The binder covered a largely hydrophobic patch of helices and loops, with charged side chains at one edge, on a bacterial cytoplasmic protein (possibly one domain of it). Every structure and every effect on binding described here came from computation, and none was measured.

Target: MKPVPKYLLVAFQGEQMCFVHVLLNALDMHSRGLEVRIIMEGMATQLVTILGYDSHAFAALYNEVKAKGLVEGVCRACATRTGAVESTEAQGLAFLSDISGHPSLARYLQNGWTVLTF

Starting nanobody: DVQLVESGGGVVQPGGSLRLSCVASGYTSGLVFMGWYRQAPGKEREKVAHILLNRFIYYADSAKGRFTISRDESKNTVYLQMNSLRPEDTAAYYCRAVDIETGETYWGQGTLVTVSS

Numbering ran sequentially along each chain, without an antibody scheme. The nanobody's CDR1 placed Phe33 on target Ala60. In CDR2, Leu52 met target Ala60, Leu61 and Glu64, Leu53 met Leu24 and Leu27, and Phe56 met Leu27, Glu64 and Lys68. In CDR3, Val98 rested on target Ala57, and Ile100 on Val20, Leu24 and Phe58. This design was the first parent sequence, and all mutations were in the nanobody.

## Mutant 1

Phe33Ile with Leu53Ile was predicted to impair binding. The mutant could not be placed reliably, leaving unclear whether losing the ring over target Ala60 or changing the branching beside Leu24 and Leu27 was responsible.

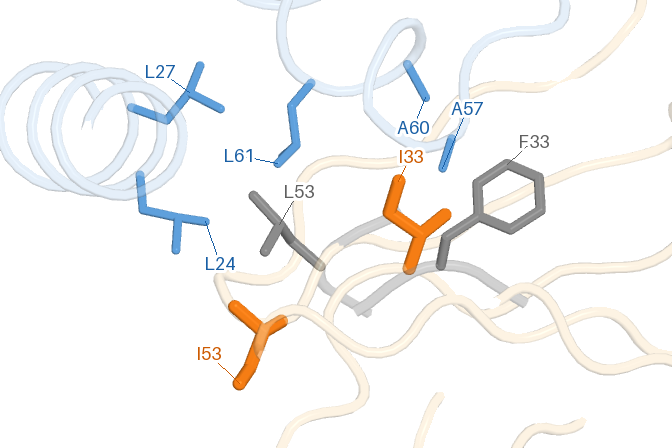
Phe33Ile and Leu53Ile near target Leu24, Leu27 and Ala60, with old side chains gray, new ones orange and target residues blue. Here and below, any dashes link polar atoms that lie close in one sampled model; some don't hold up in repeat predictions, and the text doesn't count them.

## Mutant 2

Leu52Pro and Phe56Ile also impaired predicted binding. Both original residues had packed against target Glu64 and its neighbors. No dependable pose emerged, perhaps because proline constrained CDR2 or isoleucine lacked the ring's reach.

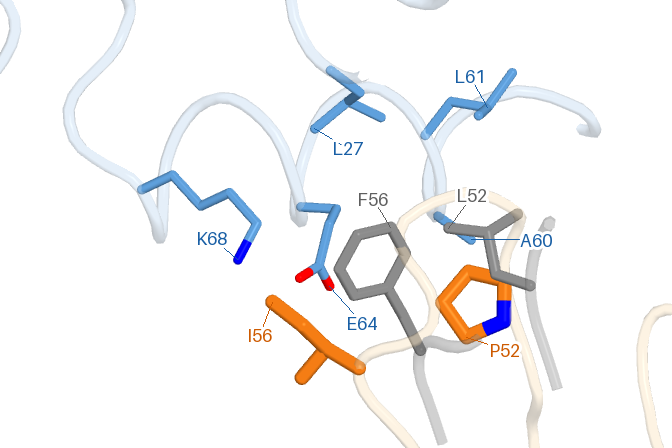
Leu52Pro and Phe56Ile overlaid on the parent pose, near target Leu27, Leu61 and Glu64.

## Mutant 3

With Phe56Trp and Thr105Phe, modelled binding was impaired. Phe56 had lain against target Leu27, Glu64 and Lys68, while Thr105 in CDR3 had grazed Ala57. Either larger side chain may have crowded the interface, but the pose was too uncertain to tell.

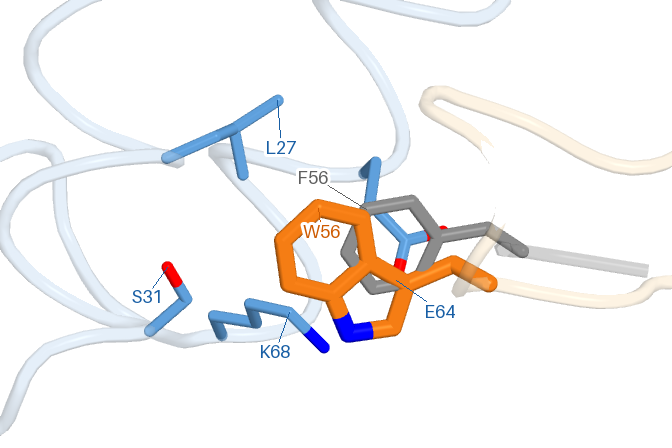
Phe56Trp beside target Leu27, Glu64 and Lys68.

## Mutant 4

Leu53Arg plus Gly103Asp was expected to impair binding. No reliable pose was found. Charges replaced a leucine on target Leu24 and Leu27 and a CDR3 glycine near Ala57 and Phe58, plausibly a poor match for these nonpolar surfaces.

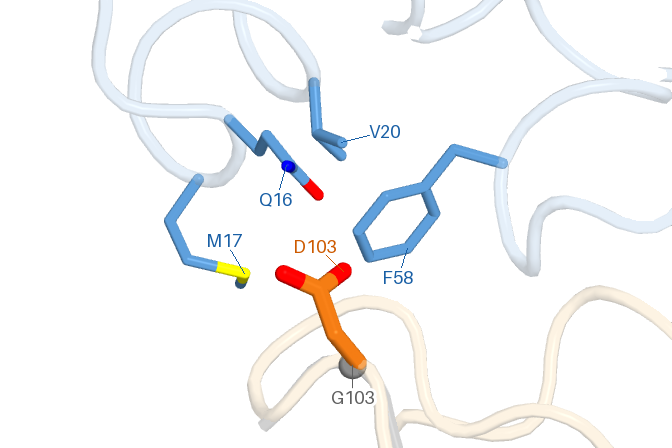
Gly103Asp overlaid on the parent pose, near target Met17, Val20 and Phe58.

## Mutant 5

Ile100Met and Gly103Tyr left predicted binding about unchanged. Tyr103 spread over target Met17, Val20, Phe58 and Leu61, but Met100 made no lasting contact and nanobody Val98 left target Ala57. Gains and losses may have cancelled, and the parent sequence was kept.

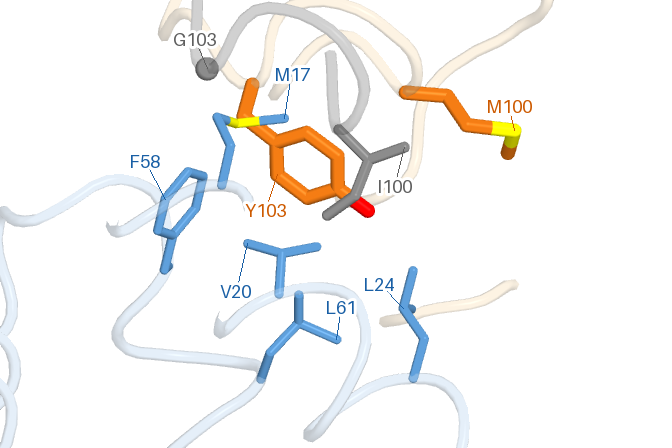
Gly103Tyr and Ile100Met near target Met17, Val20, Leu24 and Phe58.

## Mutant 6

Predicted binding was impaired by Leu52Trp with Asp99Phe, and the pose became uncertain. Tryptophan may have been too bulky for the leucine's place against target Ala60, Leu61 and Glu64. Asp99 had only brushed target Phe58, though it could have supported CDR3's shape.

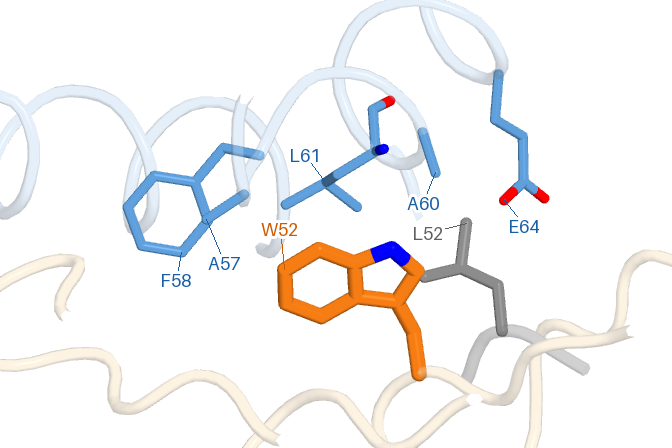
Leu52Trp beside target Ala60, Leu61 and Glu64.

## Mutant 7

Phe56Tyr with Thr105Met was predicted to improve binding. Tyr56 kept the ring's contacts with target Leu27, Glu64 and Lys68, adding a hydroxyl that may have suited this polar edge. Met105 packed against target Ala57, which threonine had only grazed. Either could have helped, and both entered the parent sequence.

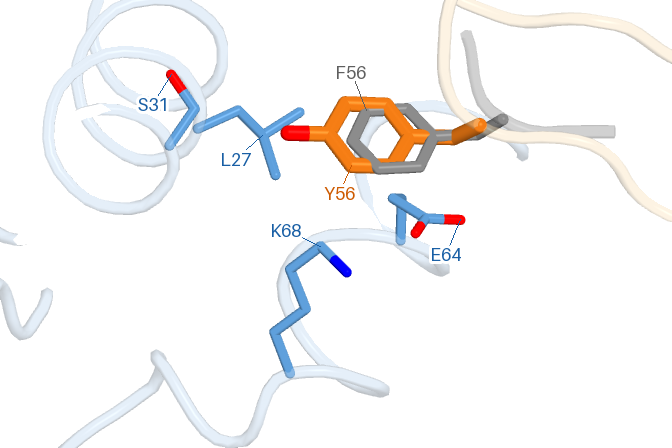
Phe56Tyr beside target Leu27, Glu64 and Lys68.

## Mutant 8

Tyr56Leu and Met105Asp greatly impaired computed binding. The pair removed the ring from target Leu27, Glu64 and Lys68 and replaced the nonpolar contact at Ala57 with a charge. Without a trustworthy pose, neither could be singled out.

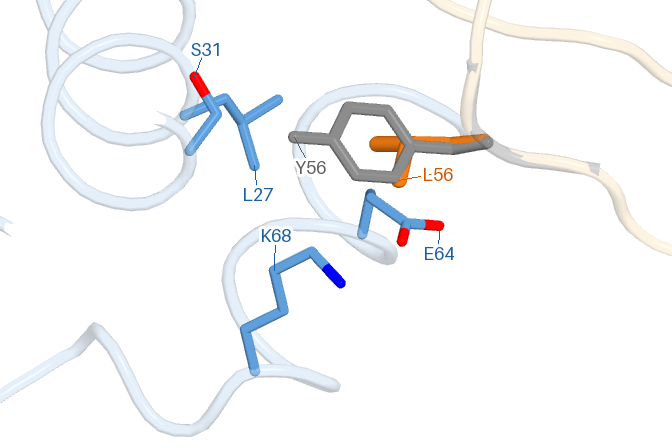
Tyr56Leu overlaid on the parent pose, near target Leu27, Glu64 and Lys68.

## Mutant 9

For Leu52Ile with Met105Thr, the prediction was severely impaired binding. No settled pose remained. Threonine restored the starting residue near target Ala57, while isoleucine, branching closer to the backbone, may have fitted poorly against Ala60, Leu61 and Glu64.

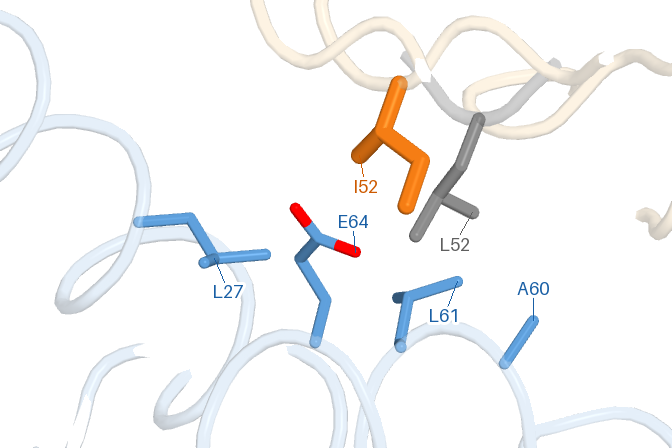
Leu52Ile beside target Ala60, Leu61 and Glu64.

## Mutant 10

Gly103Gln and Glu104Lys improved predicted binding. Where glycine had hardly met the target, Gln103 hydrogen-bonded to Gln16 and packed on Met17 and Phe58. Neither residue at nanobody position 104 held a target contact, although the charge reversal could have acted indirectly. Both mutations were carried forward.

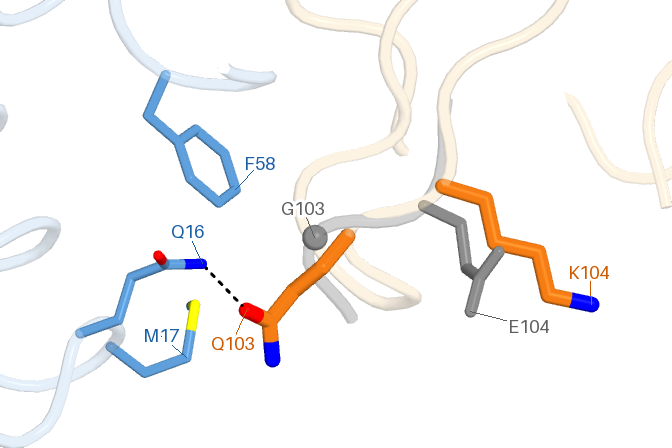
Gly103Gln and Glu104Lys with target Gln16, Met17 and Phe58.

## Mutant 11

Gln103Ala with Met105Thr made little difference to modelled binding. Ala103 retained target Phe58 but lost Gln16 and Met17, and Thr105 only skimmed Ala57. The lost contacts thus appeared dispensable, which also cast suspicion on Leu52Ile in mutant 9. The parent sequence stood.

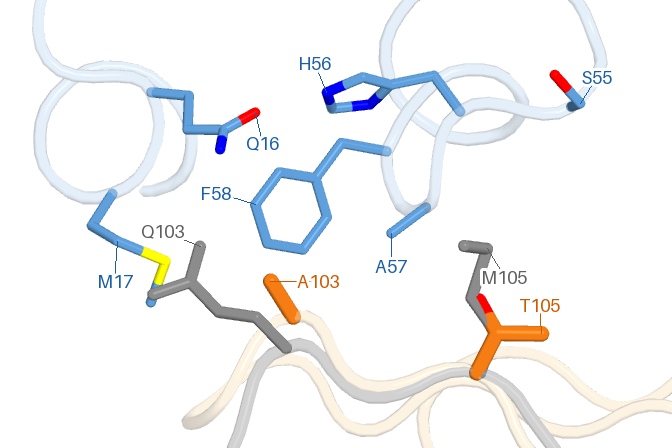
Gln103Ala and Met105Thr near target Gln16, Met17, Ala57 and Phe58.

## Mutant 12

Phe33Met plus Ile100Phe was predicted to impair binding. Met33 lost hold of target Ala60. Phe100 kept Val20 and Leu24 and reached Met17 and His21, but left Phe58, which nanobody Val98 picked up. The new packing apparently did not offset the losses.

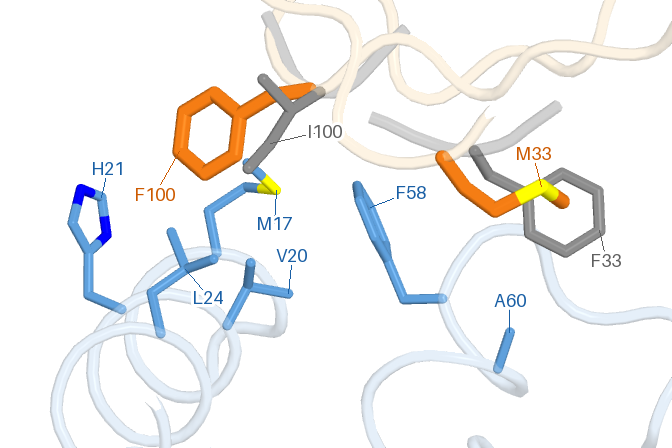
Ile100Phe and Phe33Met near target Val20, His21, Phe58 and Ala60.

## Mutant 13

Phe33Tyr and Arg55Pro sharply impaired predicted binding. Tyr33 stayed on target Ala60, but Pro55 in CDR2 lost arginine's hydrogen bond to target Ser31. Although nanobody Tyr56 gained hydrogen bonds to target His30 and the Ser31 backbone, Leu53 and Ile100 left target Leu24, and Gln103 lost its bond to Gln16. Such scattered changes suggested a shifted binder.

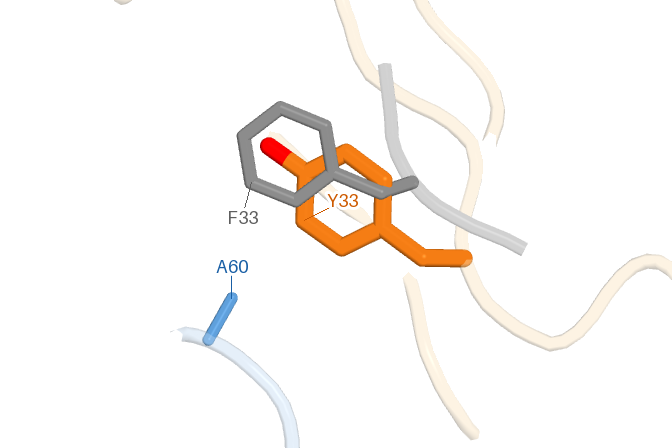
Phe33Tyr beside target Ala60.

## Mutant 14

Computed binding improved with Val32Ile and Met105Ala. In CDR1, the longer Ile32 reached target Phe58, where valine had made no stable contact. Nanobody Val98 also gained Phe58, and Ile100 traded target Leu24 for Met17. Ala105 only grazed target Ala57, so closer packing around Phe58 seemed the likelier explanation. This became the parent sequence.

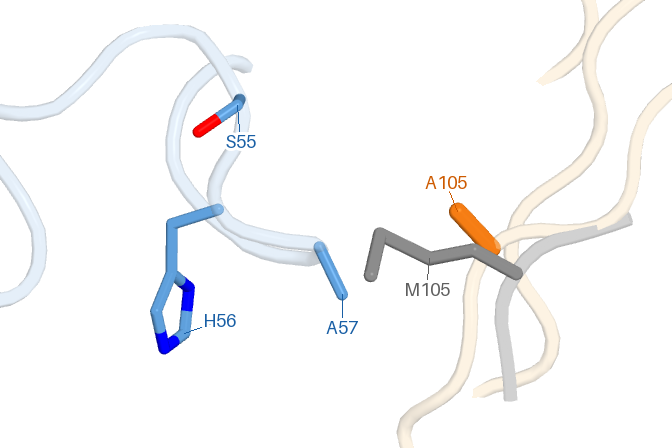
Met105Ala near target Ser55, His56 and Ala57.

## Mutant 15

Phe33Tyr with Arg96Phe was expected to impair binding substantially. Tyr33 kept target Ala60 and added a hydrogen bond to the Ala57 backbone. However, Phe96 in CDR3 could not replace arginine's bond to the target Ser55 backbone, and Gln103 again lost its bond to target Gln16. Since mutant 13 shared Tyr33, the lost arginine could not take sole blame.

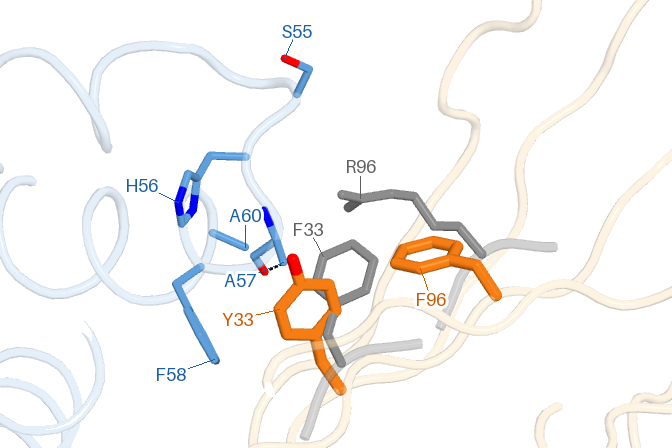
Phe33Tyr and Arg96Phe near target Ser55, Ala57 and Ala60.

## Mutant 16

Leu52Phe and Val98Lys were predicted to impair binding heavily, and gave no credible pose. A ring may have overfilled the leucine's site on target Leu61 and Glu64, while lysine put a charge where valine had covered Ala57 and Phe58.

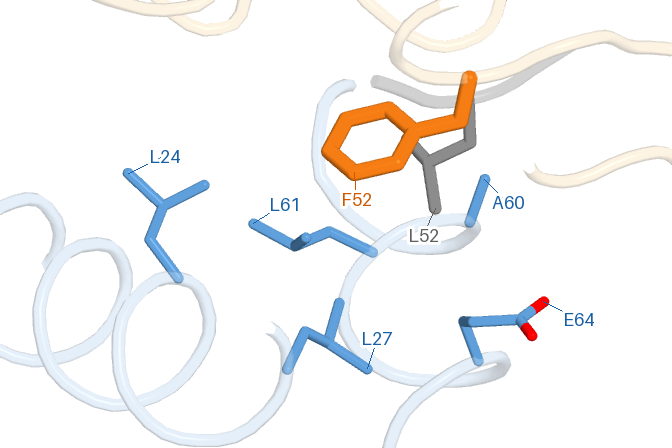
Leu52Phe overlaid on the parent pose, near target Ala60, Leu61 and Glu64.

## Mutant 17

Ile32Val with Val98Thr impaired modelled binding. Thr98 kept target Ala57 and Phe58 and added a hydrogen bond to the Ala57 backbone, but Val32 no longer reached Phe58. Nonpolar cover there may have been worth more than the new bond.

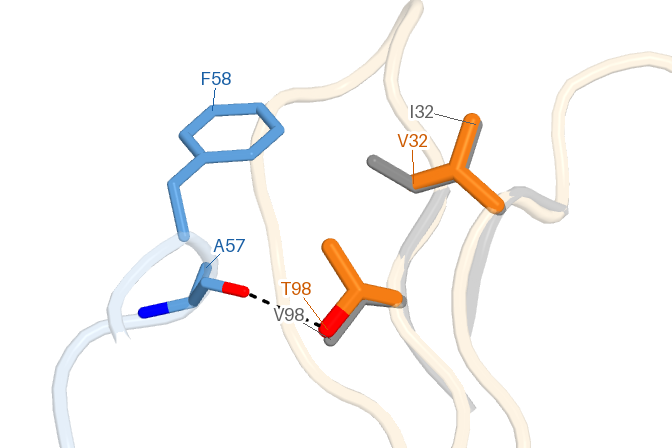
Val98Thr and Ile32Val beside target Ala57 and Phe58.

## Mutant 18

Leu52Ile plus Tyr56Thr left predicted binding far more impaired than in the parent sequence, with no reliable pose. Isoleucine again altered the shape facing target Leu61 and Glu64, and threonine was probably too short to span Leu27, Glu64 and Lys68.

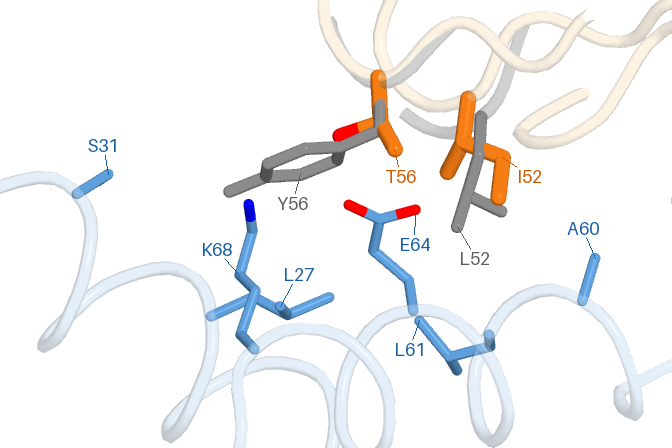
Leu52Ile and Tyr56Thr overlaid on the parent pose, near target Leu27, Leu61, Glu64 and Lys68.

## What the predictions favored

Mutant 14 was the best design, carrying Val32Ile, Phe56Tyr, Gly103Gln, Glu104Lys and Thr105Ala relative to the start. Its interface was modelled with confidence, and its predicted binding was much improved.

Final nanobody: DVQLVESGGGVVQPGGSLRLSCVASGYTSGLIFMGWYRQAPGKEREKVAHILLNRYIYYADSAKGRFTISRDESKNTVYLQMNSLRPEDTAAYYCRAVDIETQKAYWGQGTLVTVSS

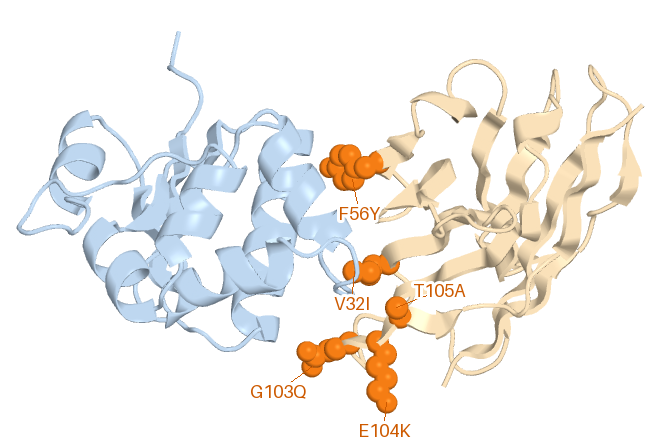
The final complex, with the target pale blue, the nanobody pale orange and side chains differing from the start as orange spheres.

Because mutations came in pairs, preferences at single positions remained inferences. The predictions favored nonpolar side chains around target Phe58, supplied by nanobody Ile32, Val98 and Ile100, with Phe33 on target Ala60. In CDR2, they favored Leu52 on target Leu61 and Glu64, Leu53 on Leu24, and tyrosine or phenylalanine at position 56 across Leu27, Glu64 and Lys68.

Nanobody Arg55 and Arg96 supplied hydrogen bonds to target Ser31 and the Ser55 backbone, and appeared worth keeping. Gln103 reached target Gln16, though alanine was tolerated, and position 105 accepted alanine, threonine or methionine.

The predictions argued against replacing Leu52 or Phe33, putting tryptophan or a nonaromatic residue at position 56, introducing proline into CDR2, and placing charges against the target's hydrophobic patch.